# Side-chain substitutions in a minibinder against a PKD/Chitinase domain-containing protein

Our target is a PKD/Chitinase domain-containing protein from Flavihumibacter.

Target sequence: MKALLVLLSVVSAHTFHADPEKNKQNLPPQANAGEDIAISTKDFVQLDGTASREPDGIISRYHWVQVSGTPVSIANPQAAITAISGASKGTYTFRLSVTDEKGSVSADEVKLVVKD

Starting binder: SLLEAVIARIRRILSHQSESSLERQIAMIERMAELDPERFREVAERAAGKSDEEFVLEISFAAAEHEEELREAQ

Every structure and outcome here is a computed prediction, and none comes from a laboratory measurement.

## S18P and E72R

We begin with S18P and E72R. The binder's Ser18, in a loop, hydrogen-bonds to target Glu35, while its Glu72, on helix 4, rests against target Ile58. With both altered, the predicted grip on the target tightens greatly, and we carry the pair forward.

Pro18 lies against target Glu35 and Ile37, and binder Ser20 picks up a hydrogen bond to Glu35. Arg72 keeps the Ile58 contact and adds a salt bridge to target Glu101. Proline may stiffen the loop and arginine may improve the charge match, but this mutant cannot divide the credit.

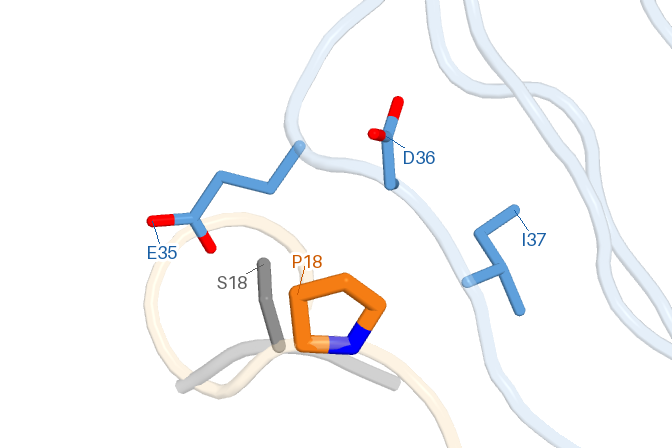
S18P, with the old side chain in gray, the new one in orange, and target Glu35, Asp36 and Ile37 in blue. Dashes in these pictures mark polar contacts in a single prediction; the text counts only contacts that most of the models share.

## S60H

S60H enlarges a serine on the binder's helix 4 that sits against target Ile81. The bottom line is much poorer predicted binding, so serine stays.

Histidine finds no lasting partner, and binder Met28 and Leu57 lose touch with target Thr50 and Ala83, respectively. The ring is probably too big for this spot and nudges the surfaces apart.

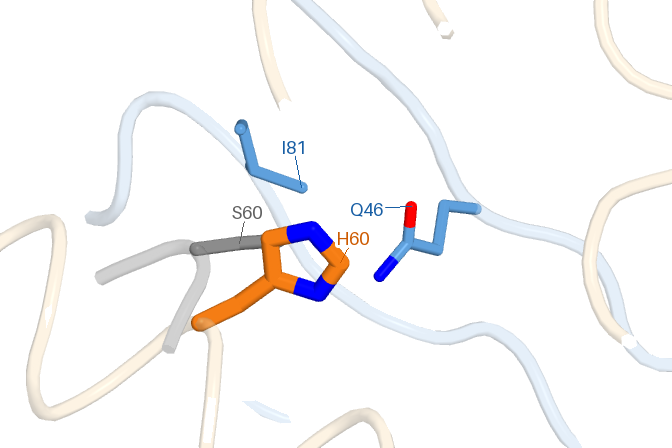
S60H beside target Gln46 and Ile81.

## F61Q

Next door, F61Q replaces a phenylalanine that has no consistent contact with the target. Basically, this pushes predicted binding upward, and the mutant becomes the best design so far.

Gln61 hydrogen-bonds to the backbone of target Ile81. That is the likely benefit, since an amide can pair with an exposed backbone group as a phenyl ring cannot.

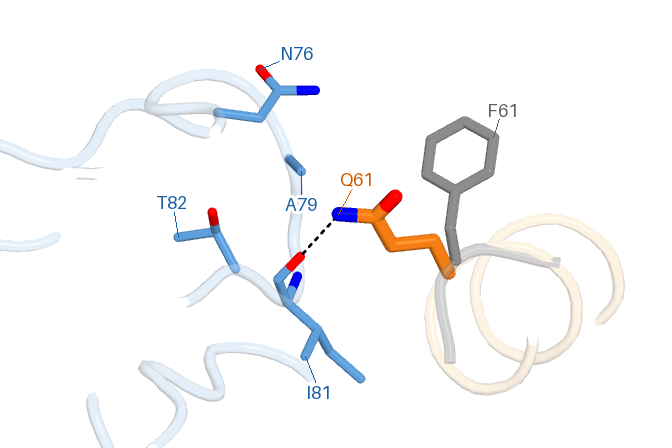
F61Q with target Asn76, Ala79, Ile81 and Thr82.

## L14S and P18Y

Now take L14S and P18Y together. The binder's Leu14, on helix 1, leans on target Phe44 and Gln46, and its Pro18 on target Glu35 and Ile37. What the pair does to modelled binding is weaken it severely, and we keep neither.

Ser14 hardly reaches the leucine's partners. Tyr18 meets target Gly34 and Glu35, bonding to the latter's backbone, but the Ile37 contact and binder Ser20's hydrogen bond disappear. Lost nonpolar packing, a looser loop or both could be responsible.

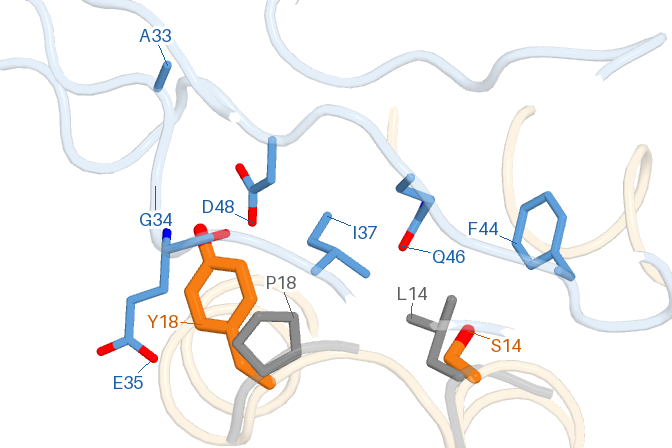
L14S and P18Y among target residues including Gly34, Glu35, Ile37, Phe44 and Gln46.

## R24Y

On helix 2, R24Y removes an arginine with several target partners: it forms a salt bridge with Asp48, hydrogen-bonds to Thr50, and lies across Thr50 and Ala51. Set against the target, this mutant shows a large loss in predicted affinity. Arginine stays.

The mutant cannot be placed reliably, so we have no new contacts to interpret. Presumably a rigid, neutral ring cannot replace arginine's reach and positive charge.

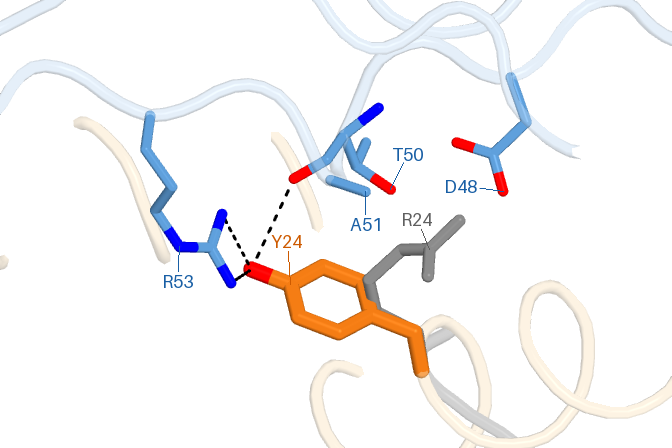
R24Y with target Asp48, Thr50, Ala51 and Arg53.

## S20A

The binder is next altered by S20A, removing a helix 2 hydroxyl that hydrogen-bonds to target Glu35. Its predicted grip remains about as it was, and we retain serine.

Ala20 only grazes Glu35, and binder Gln25 loses its bond to target Asp48. Both bonds seem dispensable, perhaps because water can satisfy the same groups.

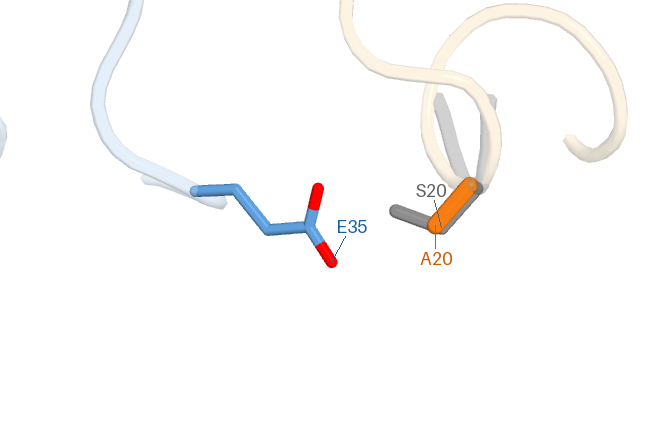
S20A next to target Glu35.

## Q17L

Back in the binder's loop, Q17L replaces a glutamine that touches target Gln46 and hydrogen-bonds to its backbone. The bottom line here is poorer computed binding, so we leave it behind.

Leu17 contacts target Ile37 and Gln46, and binder Leu57 now reaches target Phe44. But a leucine side chain cannot make the hydrogen bond, and the extra packing apparently fails to compensate.

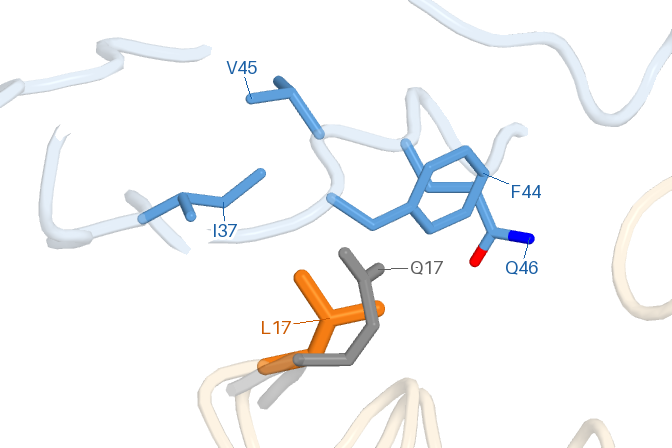
Q17L with target Ile37, Phe44, Val45 and Gln46.

## E53I

E53I puts a hydrophobic residue on helix 4 where glutamate rests against target Phe44. In short, it pushes predicted binding downward, and glutamate stays.

Ile53 touches the same ring, so the contacts don't explain the drop. Possibly glutamate better suits a partly exposed helical position.

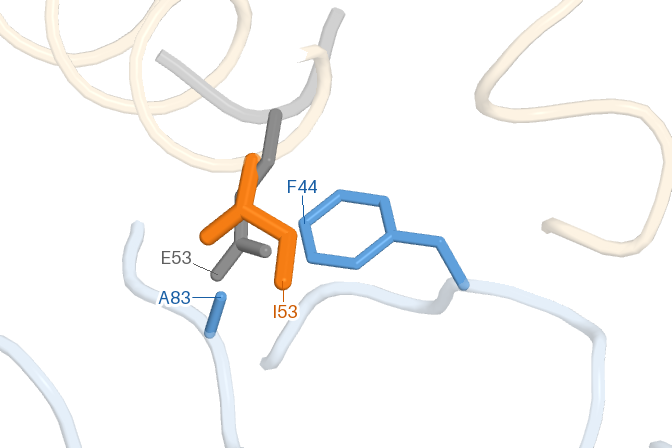
E53I near target Phe44 and Ala83.

## V56H

One turn along the helix, V56H replaces a valine that also touches target Phe44. What this does to expected binding is weaken it, and we pass it over.

His56 keeps Phe44 and adds packing and a hydrogen bond with target Gln46. Binder Ser21 also bonds to Gln46, while binder Gln17 switches from that residue's backbone to Phe44's. The larger ring may disturb a favorable arrangement even as it adds bonds.

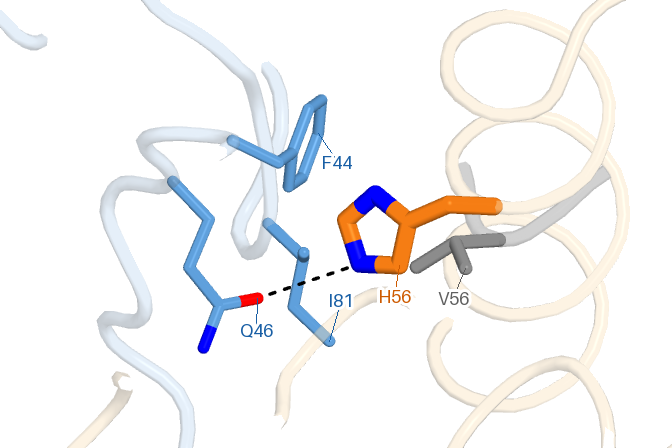
V56H with target Phe44, Gln46 and Ile81.

## P18S and L57I

P18S removes the loop proline lying on target Glu35 and Ile37, and L57I reshapes a helix 4 leucine touching target Thr82 and Ala83. Compared with the best design so far, the mutant shows a steep loss in computed affinity. Neither substitution goes forward.

Ser18 retains only Glu35, and Ile57 only Ala83. Binder Ser60 gains a hydrogen bond to target Gln46, but binder Ser20 and Gln25 lose theirs to target Glu35 and Asp48. Again losing proline accompanies a large drop, which suggests it matters, though again a second substitution could share the blame.

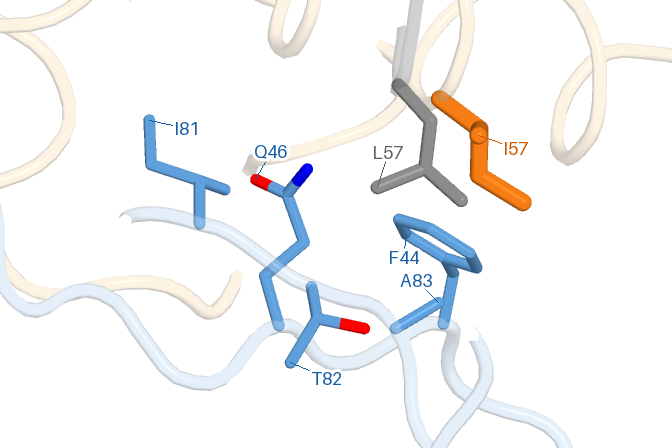
L57I with target Phe44, Gln46, Ile81, Thr82 and Ala83.

## I13V and Q25R

I13V trims a helix 1 side chain touching target Phe44. Q25R replaces a helix 2 glutamine that hydrogen-bonds to target Gln46 and Asp48 and rests on Ile81. Altered in these two ways, the binder keeps roughly the same predicted grip, and we do not adopt the pair.

Val13 still meets Phe44. Arg25 keeps the glutamine's partners, now with a salt bridge to Asp48. Both substitutions could be neutral, or their effects could cancel.

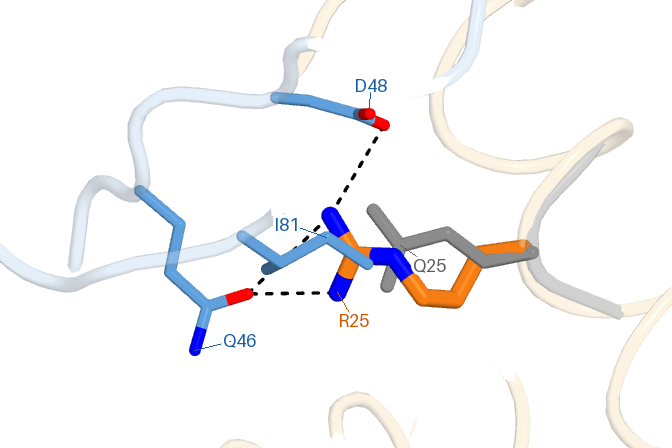
Q25R facing target Gln46, Asp48 and Ile81.

## E23R

E23R reverses the charge of a helix 2 residue with no stable target partner. The bottom line is that predicted binding is essentially unaffected, and glutamate stays.

Arg23 finds no partner either, which probably explains why charge matters so little here.

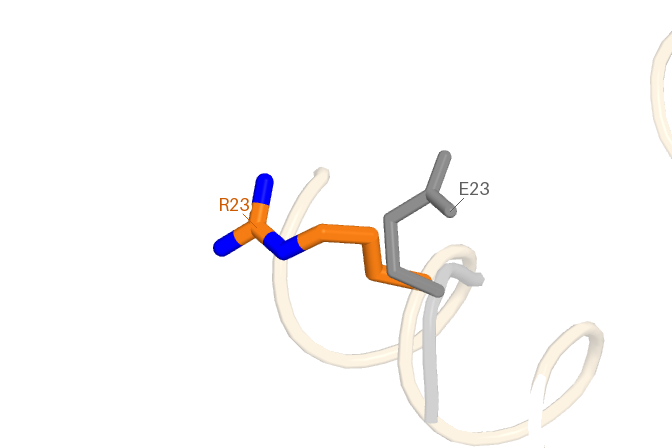
E23R, with no target residue near enough to draw.

## I13V

Now we take I13V alone, shortening the helix 1 isoleucine against target Phe44. Basically, it moves modelled binding upward, and we carry it forward.

Val13 maintains the contact, and binder Leu57 gains one with target Ile81. Removing a little bulk may let the helices settle more snugly. Looking back, this suggests that Q25R offset valine's benefit, despite its salt bridge.

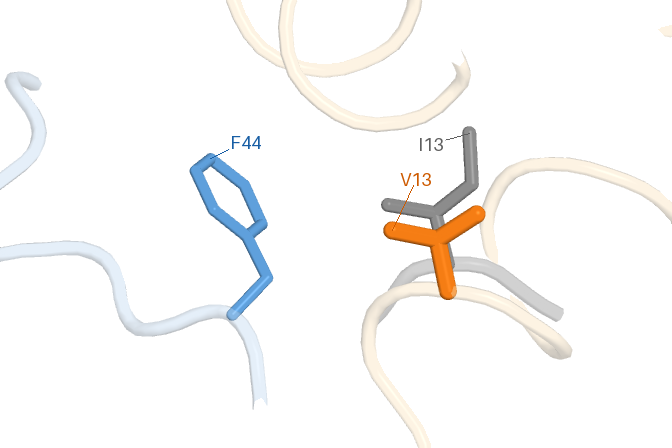
I13V against target Phe44.

## V56A and E68R

Both V56A and E68R sit on the binder's helix 4, where Val56 touches target Phe44 and Glu68 hydrogen-bonds to target Tyr62. What they do to predicted binding is strengthen it, and both join the best design so far.

Ala56 only brushes target Phe44 and Gln46, and Arg68 skims target Ile58, Ile59, Ser60 and Tyr62. The gains appear elsewhere: binder Gln61 bonds to target Asn76, and binder Ala64 meets target Ile81, although binder Ser20 lets go of target Glu35. Helix 4 may be seating differently, but we cannot credit either substitution alone.

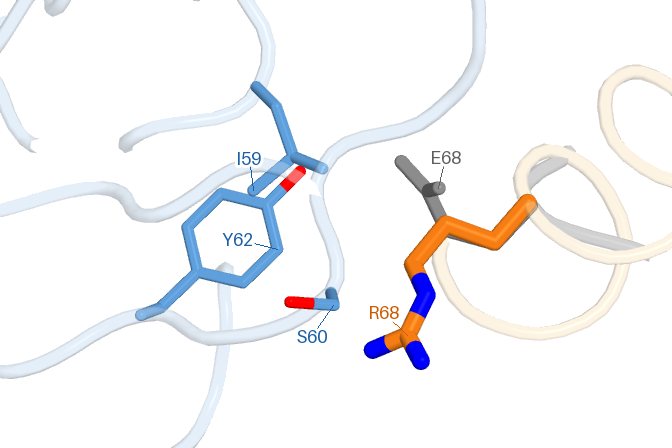
E68R alongside target Ile59, Ser60 and Tyr62.

## E53F

E53F puts an aromatic ring in place of the helix 4 glutamate beside target Phe44. Modelled against the target, this mutant loses affinity, so we drop it.

Phe53 touches both Phe44 and target Ala83, so lost contact is no explanation. With isoleucine also faring worse, we can infer that glutamate's charge or polarity is useful here.

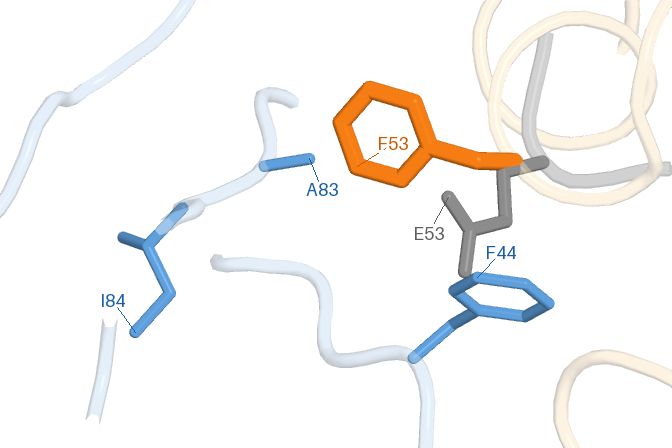
E53F with target Phe44, Ala83 and Ile84.

## E53I and A64Q

Here E53I is paired with A64Q, changing helix 4 residues that touch target Phe44 and Ile81, respectively. The binder's predicted grip is thereby loosened a great deal, and we keep neither.

Ile53 stays on Phe44, while Gln64 contacts target Ala80 and Ile81 and hydrogen-bonds to their backbone. However, binder Leu57 leaves Ile81, and binder Gln61 loses target Asn76. Glutamine may act as a wedge, but E53I was already unfavorable alone, so its share is uncertain.

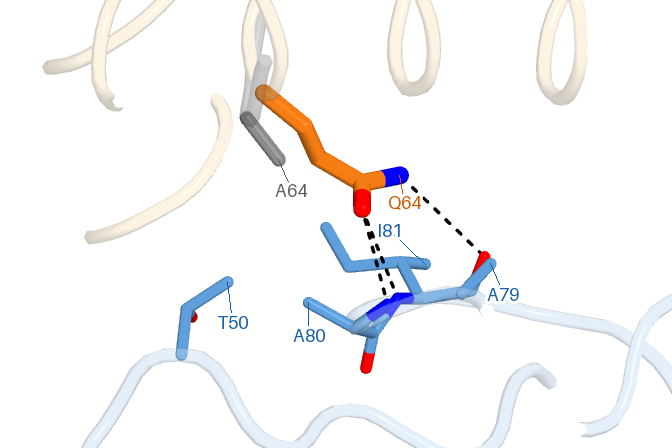
A64Q with target Thr50, Ala79, Ala80 and Ile81.

## Q25T

Q25T shortens the helix 2 glutamine that bonds to target Gln46 and Asp48 and touches Ile81. The bottom line is about the same computed binding, and glutamine remains.

Thr25 scarcely reaches Asp48 or Ile81, and binder His16 loses its bond to target Asp43. Meanwhile, binder Ser60 and the backbone of Leu57 take up hydrogen bonds with Gln46, which may compensate.

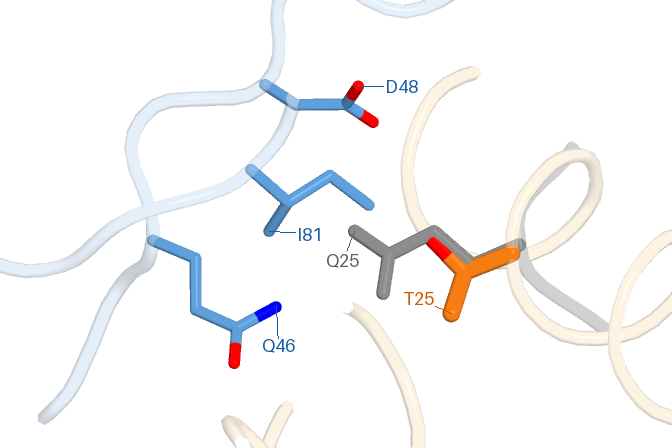
Q25T near target Gln46, Asp48 and Ile81.

## R72M

R72M replaces the helix 4 arginine that lies on target Ile58 and forms a salt bridge with Glu101. Basically, predicted binding goes nowhere, and arginine stays.

Met72 preserves the Ile58 contact, while the salt bridge and binder His16's bond to target Asp43 vanish. The bridge therefore seems to add little. The gain from our opening pair more likely came from proline, from removing a negative charge near target Glu101, or from both.

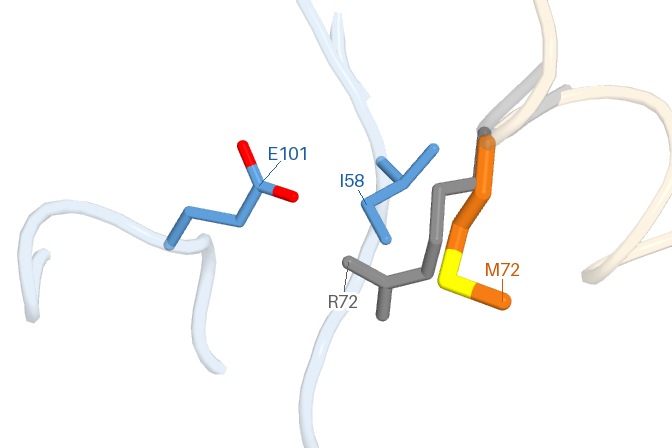
R72M with target Ile58 and Glu101.

## I13V, S18P, V56A, F61Q, E68R and E72R together

The best design overall carries these six substitutions. It is predicted to bind far better than the starting binder, and its interface is modelled with confidence.

Final binder: SLLEAVIARIRRVLSHQPESSLERQIAMIERMAELDPERFREVAERAAGKSDEEFALEISQAAAEHERELRRAQ

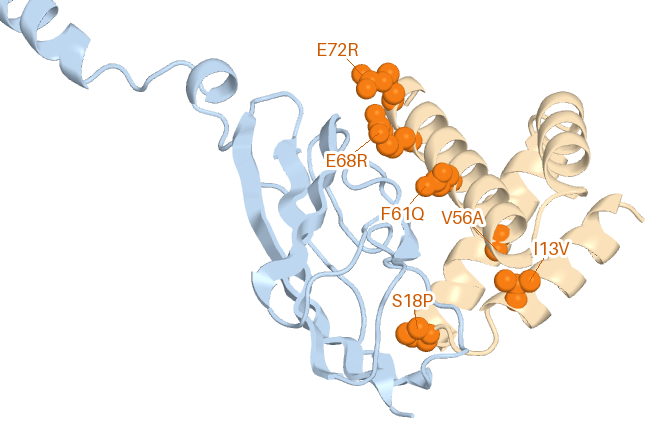
The final complex, with the target in pale blue, the binder in pale orange, and side chains that differ from the start as orange spheres.

So what does this target want? On the binder's helix 2, the predictions favor a long, positive Arg24 reaching target Asp48 and Thr50. They also favor amides that bond to the target's backbone: binder Gln17 at target Gln46, and binder Gln61 at target Ile81.

For packing, they favor a compact Val13 against target Phe44. They also support the binder's nonpolar Leu14 at that ring, Pro18 at target Ile37, and Leu57 along target Ile81 to Ala83, although these were only changed in pairs.

Where helix 4 runs close to the target, small residues seem preferred: the binder's Ser60 and, less certainly, Ala56 and Ala64. Its positions 20, 23, 25 and 72 look more forgiving, though arginine at 25 appears to carry a cost.

The predictions argue against histidine at binder positions 56 or 60, hydrophobic replacements for Gln17 or Glu53, and tyrosine in place of Arg24. Above all, they favor a good overall fit, since several mutants add a hydrogen bond or a packing contact and are still predicted to bind less well.